The target is a helix-turn-helix transcriptional regulator from Rhodococcus, or possibly one domain of it. The site is a largely helical surface where hydrophobic side chains lie among basic ones, and the binder is a nanobody (VHH).

Target sequence: MAADNIRMTPAVQAVLTLLLRHPEKEIYGYRVMDALGYSSGKTYRILARLTGANWLVRHDPGVDSVSGKPRVTYSIAPAARTTIKAALADARERERRGSRFRAHGPRLPPSIE

Starting nanobody: QLQLQESGPGLVKPSETLSLTCTVSGGSIRDYRYYWGWIRQPPGKGLEWIGHIDLLGLPEYNPSLENRVTISVDTSKNQFSLKLSSVTAADTAVYYCARASALAERGSGIDYRGQGTLVTVSS

Modelled complex:
């Protein structure tokens, strides 16, 4: 299902949040897995669902990789950026309404330069 | 209770590399919602942002320092680090490691920082 209706589970939010920080970069799936501490199965199931929804672009180096070990990468689909940001904001707003956590801490220093 | 603790030499000779480690306890560095970074305060001056890094290992640095700074993360040790090369007396400061929110909003603030460690650059 090429669904705009992606279930915004905590794991989906985590993957999208990491990738949105670098929206033009191609990120290896194993880096997402290592960064989040997820199993391979969980990681690649999420990446596949997001790719199927056209939220991510999957980059495969091709079928003539002799080693049989091409390193697949993923990037945020440019056309989906606004949709993804809105979905994350909505999911975070729902969590904020049901949570006591407040984002209060010292702010980063203003840009000095 | 989350705690960040700086460690490293307090005295560094000019032209050498300043090297600090931040150890995170009471929580995991493997938390996608945060950046991990370094700030410093030279004597009699305000705080200066040095840079930060996310869990993908992709850093952002203060442009005035970026040619000399490297920040890295070791999730297996729950640590992140700062290396600042080619130091001069102008790099004498109290150095703090810090956690800041990385959720998709600008203006994210530091919510925890270490106690700070003075690094003096002197012959």
């Amino acid at each position: 299902m090429a669904a705009d209706n992606i279930r915004m589970t905590p794991a989906v939010q985590a993957v999208l949040t990491l990738l949105l920080r670098h929206p033009e970069k191609e990120i290896y799936g194993y880096r997402v897995m290592d960064a989040l501490g997820y199993s391979s199965g969980k990681t690649y199931r999420i990446l596949a669902r997001l790719t199927g929804a056209n939220w991510l672009v999957r980059h495969d180096p091709g079928v003539d990789s002799v080693s049989g070990k091409p390193r697949v990468t993923y990037s945020i689909a440019p056309a989906a950026r606004t949709t993804i940001k809105a979905a994350l904001a909505d999911a975070r707003e729902r969590e904020r309404r049901g949570s006591r956590f407040r984002a209060h801490g010292p702010r980063l220093p203003p840009s000095i330069e | 209770q989350l705690q960040l603790q700086e460690s490293g030499p307090g005295l560094v000779k000019p032209s050498e590399t300043l090297s600090l480690t931040c150890t995170v306890s009471g929580g995991s560095i493997r938390d996608y919602r945060y950046y991990w970074g370094w700030i410093r305060q030279p004597p009699g001056k305000g705080l200066e942002w040095i840079g930060h890094i996310d869990l993908l290992g992709l850093p952002e640095y203060n442009p005035s320092l970026e040619n000399r700074v490297t920040i890295s993360v070791d999730t297996s040790k729950n640590q992140f680090s700062l290396k600042l090369s080619s130091v001069t007396a102008a790099d004498t400061a109290v150095y703090y490691c810090a956690r800041a929110s990385a959720l998709a909003e600008r203006g994210s603030g530091i919510d925890y920082r270490g106690q700070g460690t003075l690094v003096t650059v002197s012959s």

Numbering is sequential along each chain and follows no antibody scheme. Initially, the nanobody's CDR1 and CDR2 loops cover target residues from Ala14 to Gly37, while Ile110 in CDR3 rests against target Pro106 and Leu108. All structures and effects described here are computed predictions, and none has been confirmed by experiment.

## Variant 1: Gly57Asp

Swapping Gly57 in CDR2 for aspartate has a negative predicted effect. The glycine makes no lasting contact, and the aspartate only grazes target Arg31. The binder shifts, and its Arg30 loses a hydrogen bond to the backbone of target Asp34 and its packing against Ala35 and Gly37, apparently for little in return.

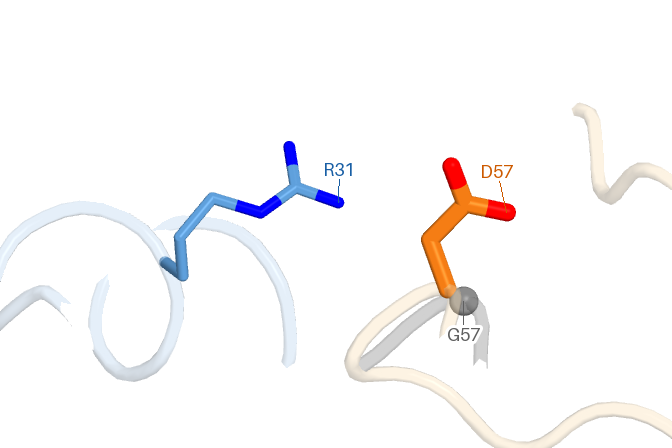
Gly57Asp near target Arg31, with the old side chain gray, the new one orange and target residues blue. The close-ups each come from a single predicted structure, whose polar contacts are dashed; the discussion ignores those that don't recur across predictions.

## Variant 2: Tyr32Phe

For Tyr32Phe in CDR1, the predicted effect is negative. The tyrosine lies against target Ala14, Thr17, Leu18 and Leu36, and its backbone hydrogen-bonds to Arg21. With phenylalanine, the binder cannot be placed reliably, suggesting a role for the hydroxyl that the contacts do not reveal.

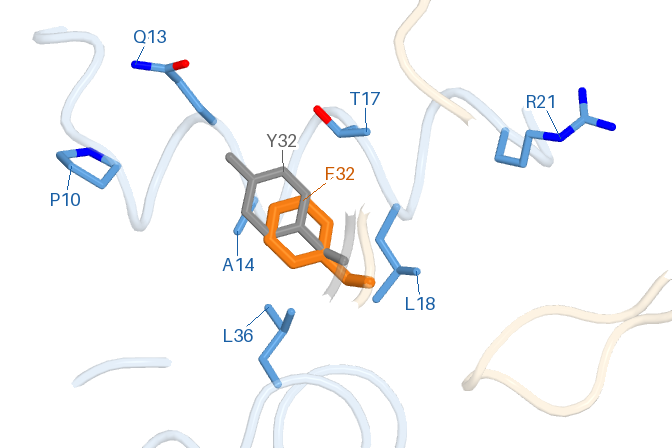
Tyr32Phe among target residues including Ala14, Thr17, Leu18 and Leu36.

## Variant 3: Asp54Lys

Asp54Lys reverses a charge in CDR2, with a strongly negative predicted effect. The aspartate forms a salt bridge with target Arg21 and a hydrogen bond with His22, whereas the lysine variant has no dependable pose. Repulsion from the arginine is a likely cause.

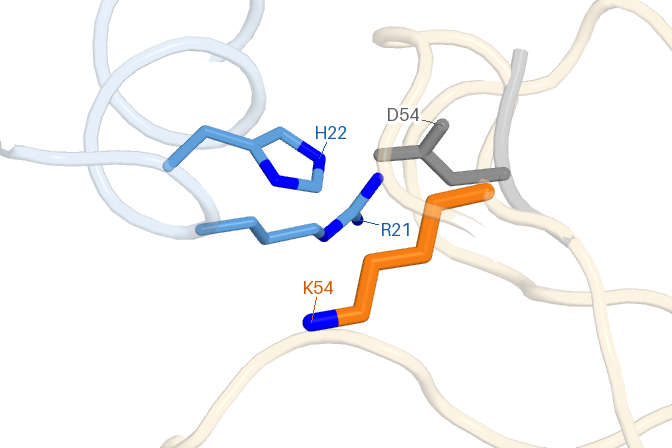
Asp54Lys, overlaid on the earlier pose, beside target Arg21 and His22.

## Variant 4: Gly107Asn

The predicted effect of Gly107Asn in CDR3 is roughly neutral. Neither residue holds a contact with the target, although the binder moves and its Tyr32 loses the backbone hydrogen bond to target Arg21. The swap is not kept.

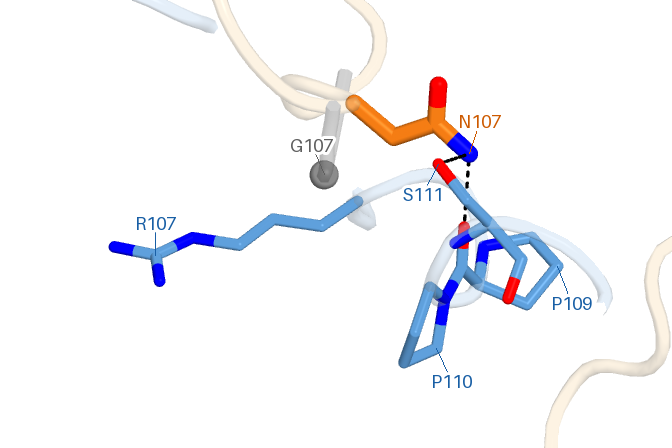
Gly107Asn with target Arg107, Pro109, Pro110 and Ser111.

## Variant 5: Leu103Met

Leu103Met, also in CDR3, leaves the prediction essentially unchanged. Leucine brushes target Arg92, while methionine, in a shifted pose, brushes Thr17, and binder Arg30 leaves target Gly37. One marginal contact replaces another, and the starting nanobody remains the best design so far.

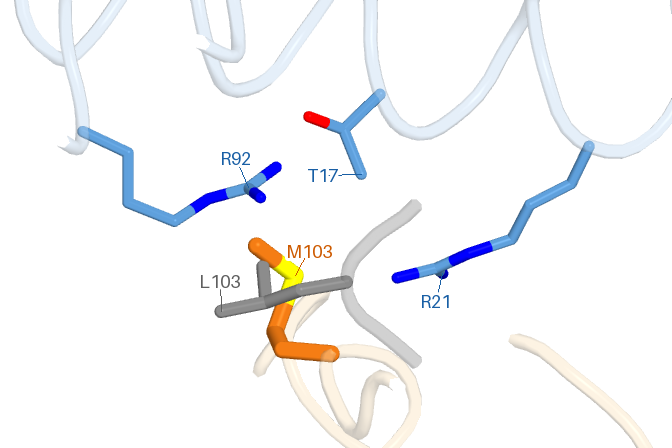
Leu103Met with target Thr17, Arg21 and Arg92.

## Variant 6: Leu55Arg

In CDR2, Leu55Arg has a large negative predicted effect. Leucine sits against target Ala35, and with arginine no reliable pose emerges. A long, charged side chain probably suits neither this small nonpolar partner nor the basic residues around it.

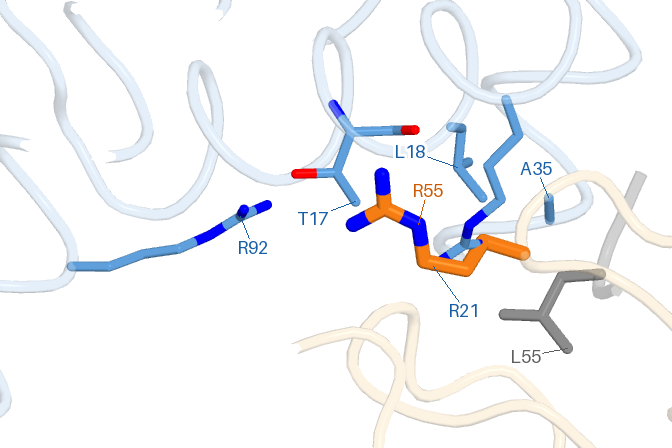
Leu55Arg, overlaid on the earlier pose, with target Thr17, Leu18, Arg21, Ala35 and Arg92.

## Variant 7: Ser101Asp

With Ser101Asp in CDR3, the predicted effect is positive. Serine has no stable partner, but aspartate forms a salt bridge with target Arg92. As the pose adjusts, binder Glu60 pairs with target Arg21, the backbone of binder Ala104 hydrogen-bonds to the same arginine, and binder Leu103 meets target Leu88. These gains seem to outweigh some packing lost by Arg30 and Tyr32 in CDR1. This variant becomes the best design so far.

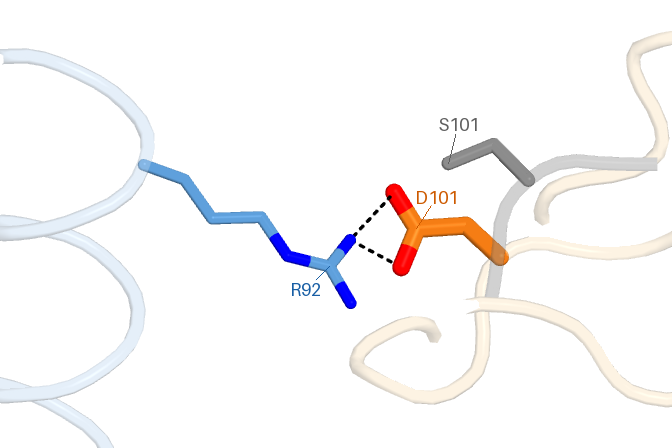
Ser101Asp beside target Arg92.

## Variant 8: Arg33Thr

Arg33Thr in CDR1 gives a negative predicted effect. The binder's arginine lies against target Arg92, a contact that threonine does not maintain. Two arginines can pack together despite their like charges, and threonine is probably too short to substitute.

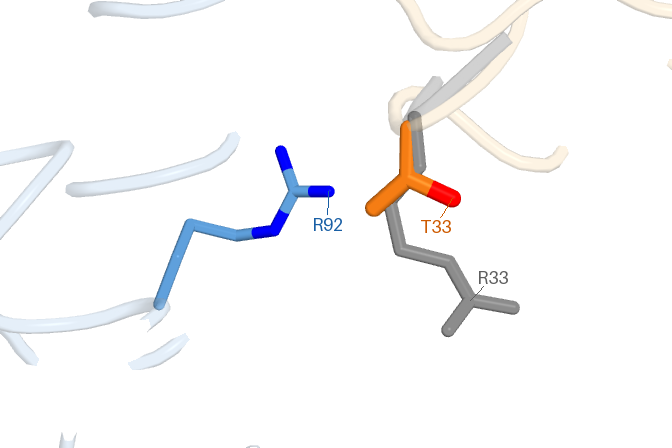
Arg33Thr with target Arg92.

## Variant 9: Tyr32Asn

The predicted effect of Tyr32Asn is strongly negative. In the best design so far, this CDR1 tyrosine covers target Gln13, Ala14 and Thr17, and asparagine leaves the binder's placement uncertain. Together with the milder loss for phenylalanine on the starting design, this suggests that both ring and hydroxyl contribute.

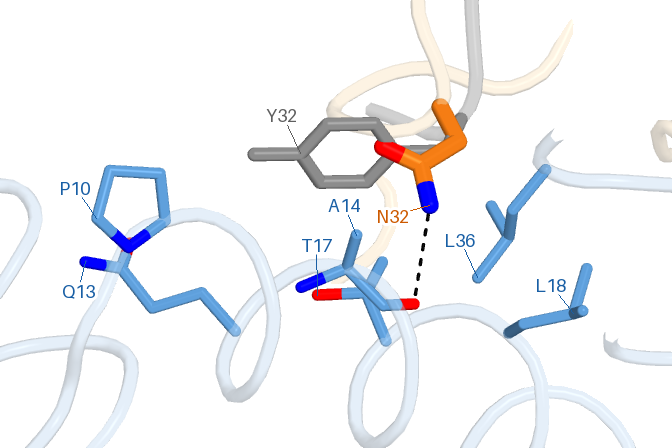
Tyr32Asn among target residues including Gln13, Ala14 and Thr17.

## Variant 10: Leu103Thr

Leu103Thr shortens a CDR3 side chain, and the predicted effect is negative. Leucine spans target Leu88 and Arg92, but threonine reaches only Arg92. In the altered pose, binder Tyr32 and Leu55 regain contacts, while the salt bridges of Glu60 and Asp101 and the backbone hydrogen bond of Ala104 disappear. A longer hydrophobic side chain may help hold CDR3 in place, which fits the earlier tolerance of methionine.

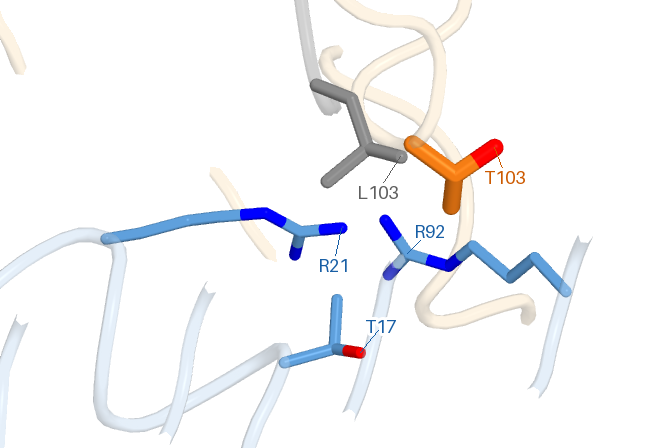
Leu103Thr, with the old binder overlaid on the new pose, near target Thr17, Arg21 and Arg92.

## Variant 11: Gly57Asp and Ala104Ser

Together, Gly57Asp in CDR2 and Ala104Ser in CDR3 have a positive predicted effect. Asp57 again only skims target Arg31, and Ser104 retains the backbone hydrogen bond to target Arg21. The gains lie elsewhere: binder Arg30 hydrogen-bonds to the backbone of target Ala35, and binder Asp54 and Ala102 settle against target His22 and Arg21, respectively. Gly57Asp alone is unfavorable in the starting design, but neither swap is isolated on this background, so neither can take the credit. Both are carried forward.

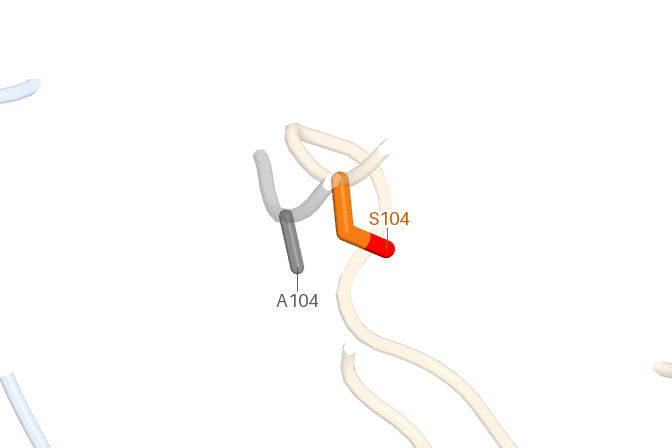
Ala104Ser, with no target residue close enough to be drawn.

## Variant 12: Asp101Ser

Restoring the original CDR3 residue through Asp101Ser has a strongly negative predicted effect. The salt bridge to target Arg92 vanishes and the binder moves, separating its Leu103 from target Leu88, its Leu55 from Leu18 and its Arg30 from Ala35. New contacts elsewhere do not compensate, supporting the view that this charge pair anchors the pose.

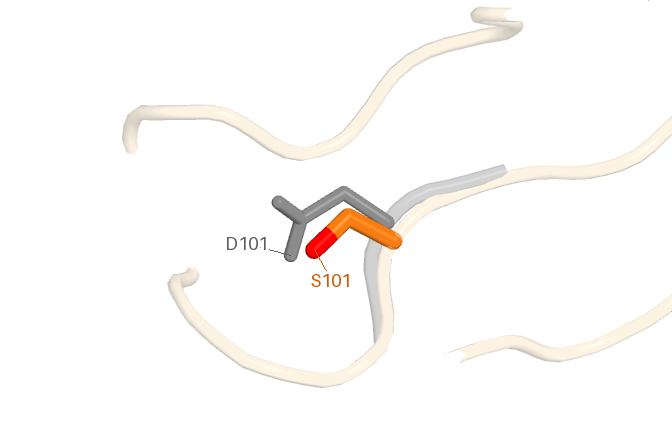
Asp101Ser, with the old binder overlaid on the new pose and no target residue near enough to show.

## Variant 13: Asp57Ile and Ala102Leu

When Asp57Ile in CDR2 accompanies Ala102Leu in CDR3, the predicted effect is negative. Position 57 still scarcely meets target Arg31. Leu102 lies against target Thr17, Leu20 and Arg21, but lacks alanine's backbone hydrogen bond to Arg21. Binder His52 also loses its bond to that arginine, though the backbones of binder Tyr32 and Arg33 gain one each, and binder Leu55 leaves target Leu18. The contacts do not show which swap is responsible.

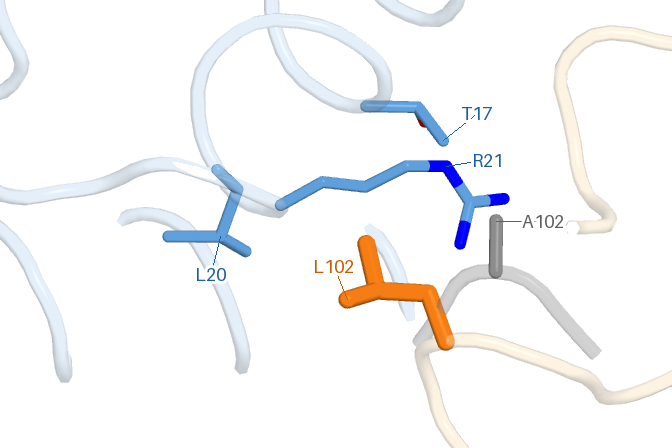
Ala102Leu with target Thr17, Leu20 and Arg21.

## Variant 14: Leu55Gln

For Leu55Gln in CDR2, the predicted effect is large and negative. Glutamine keeps leucine's contact with target Ala35 and adds a hydrogen bond to Arg21, but gives up Leu18. The pose changes, costing binder Arg30 and His52 a hydrogen bond each. As with arginine here, a polar side chain seems a poor match for a nonpolar patch.

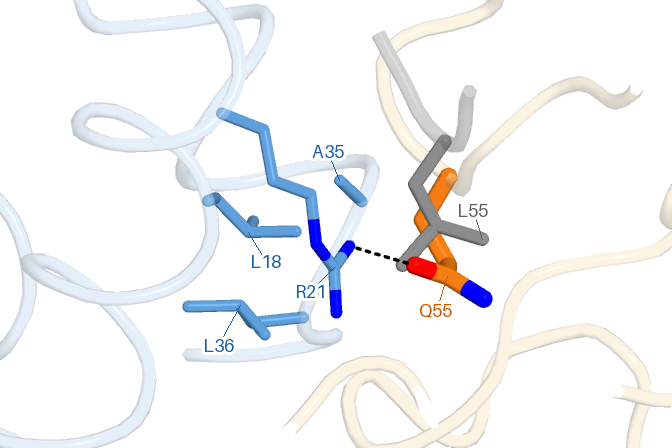
Leu55Gln with target Leu18, Arg21, Ala35 and Leu36.

## Variant 15: Asp54Leu and Ala102Asp

Combining Asp54Leu in CDR2 with Ala102Asp in CDR3 produces a strongly negative predicted effect. Beforehand, Asp54 hydrogen-bonds to target His22 and the Ala102 backbone to target Arg21; afterward, the complex cannot be modelled with confidence. Loss of the polar contact at His22 would agree with Asp54Lys, but either swap could contribute.

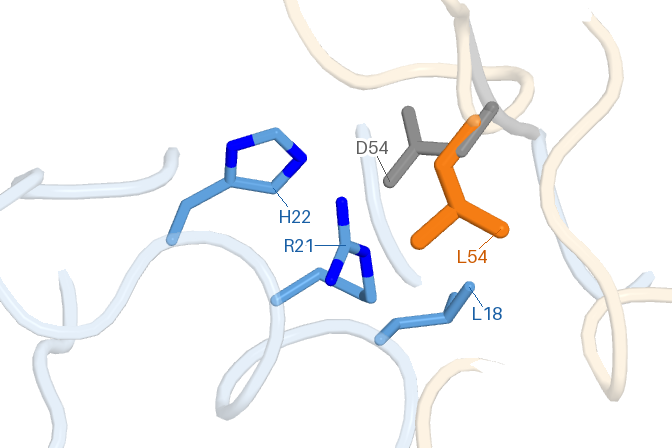
Asp54Leu, overlaid on the earlier pose, with target Leu18, Arg21 and His22.

## Variant 16: Leu55Gln and Arg106Asp

Pairing Leu55Gln with Arg106Asp in CDR3 has a strongly negative predicted effect. Gln55 again trades target Leu18 for a hydrogen bond to Arg21, and binder Arg30 and His52 again lose hydrogen bonds. Neither residue at position 106 engages the target steadily. Leu55Gln alone causes a large loss, and the added acid does not rescue it.

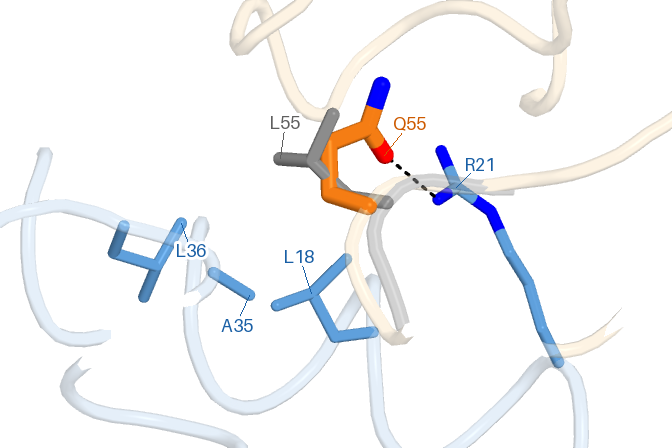
Leu55Gln in the double variant, with target Leu18, Arg21, Ala35 and Leu36.

## Variant 17: Tyr35Ser

Tyr35Ser in CDR1 is about neutral in its predicted effect. Tyrosine rests against target Arg21, which serine hardly reaches. The binder resettles, with its Asp54 against Arg21 and its Leu103 moving from target Leu88 and Arg92 to Thr17 and Leu20. These exchanges may offset one another, and the tyrosine is retained.

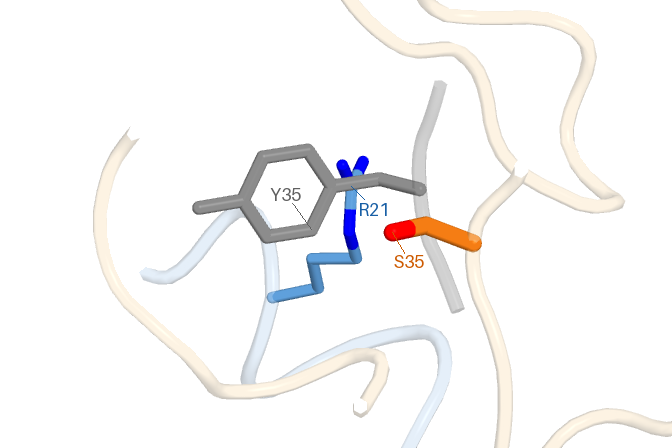
Tyr35Ser beside target Arg21.

## Variant 18: Gly107Leu

The predicted effect of Gly107Leu in CDR3 is positive, and the swap is kept. Neither residue has a persistent partner on the target, so the contacts do not explain the gain. Leucine might favor a useful loop shape, although the neutral result for asparagine on the starting design suggests that merely replacing glycine is not enough.

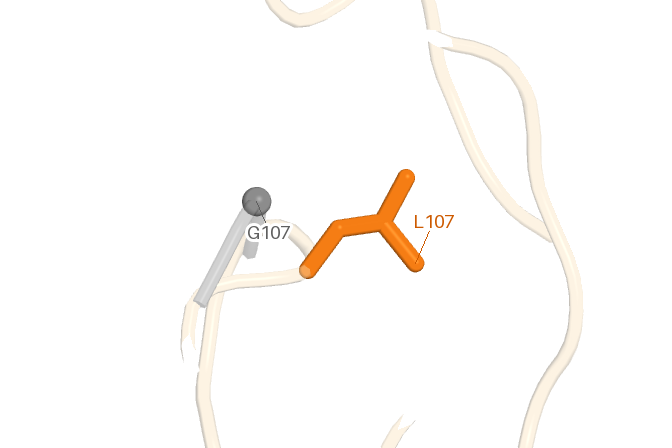
Gly107Leu, with no target residue close enough to appear.

## The final design

The best design overall carries Gly57Asp, Ser101Asp, Ala104Ser and Gly107Leu. Their combined predicted effect is strongly positive, and the interface is modelled with confidence.

Final sequence: QLQLQESGPGLVKPSETLSLTCTVSGGSIRDYRYYWGWIRQPPGKGLEWIGHIDLLDLPEYNPSLENRVTISVDTSKNQFSLKLSSVTAADTAVYYCARADALSERLSGIDYRGQGTLVTVSS

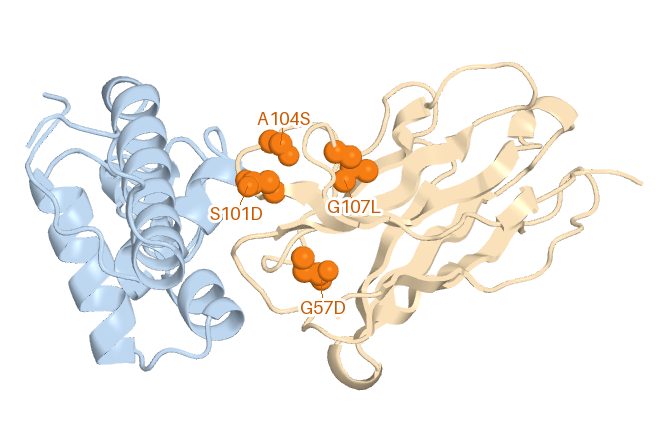
The final complex, with the target pale blue, the binder pale orange and side chains that differ from the start as orange spheres.

The predictions favor a binder that combines well-placed acids with hydrophobic packing. Its Asp101 pairs with target Arg92, and its Asp54 hydrogen-bonds to target His22. Nonpolar Leu55 covers target Leu18 and Ala35, Leu103 spans target Leu88 and Arg92, and a tyrosine at position 32 lies over target Ala14 and Thr17. Target Arg21 is held by binder His52 and the backbone at positions 102 and 104. Binder Arg30, Leu56 and Leu58 add further contacts, though no variant tests them, and leucine is preferred at position 107 for reasons that remain unclear.

In the binder, the predictions disfavor removing the acid at 101, reversing the charge at 54, placing polar or charged residues at 55, replacing Tyr32, or shortening Arg33 or Leu103 to threonine. A new hydrogen bond appears to be worth little here when it displaces hydrophobic packing and disturbs the bonds around it.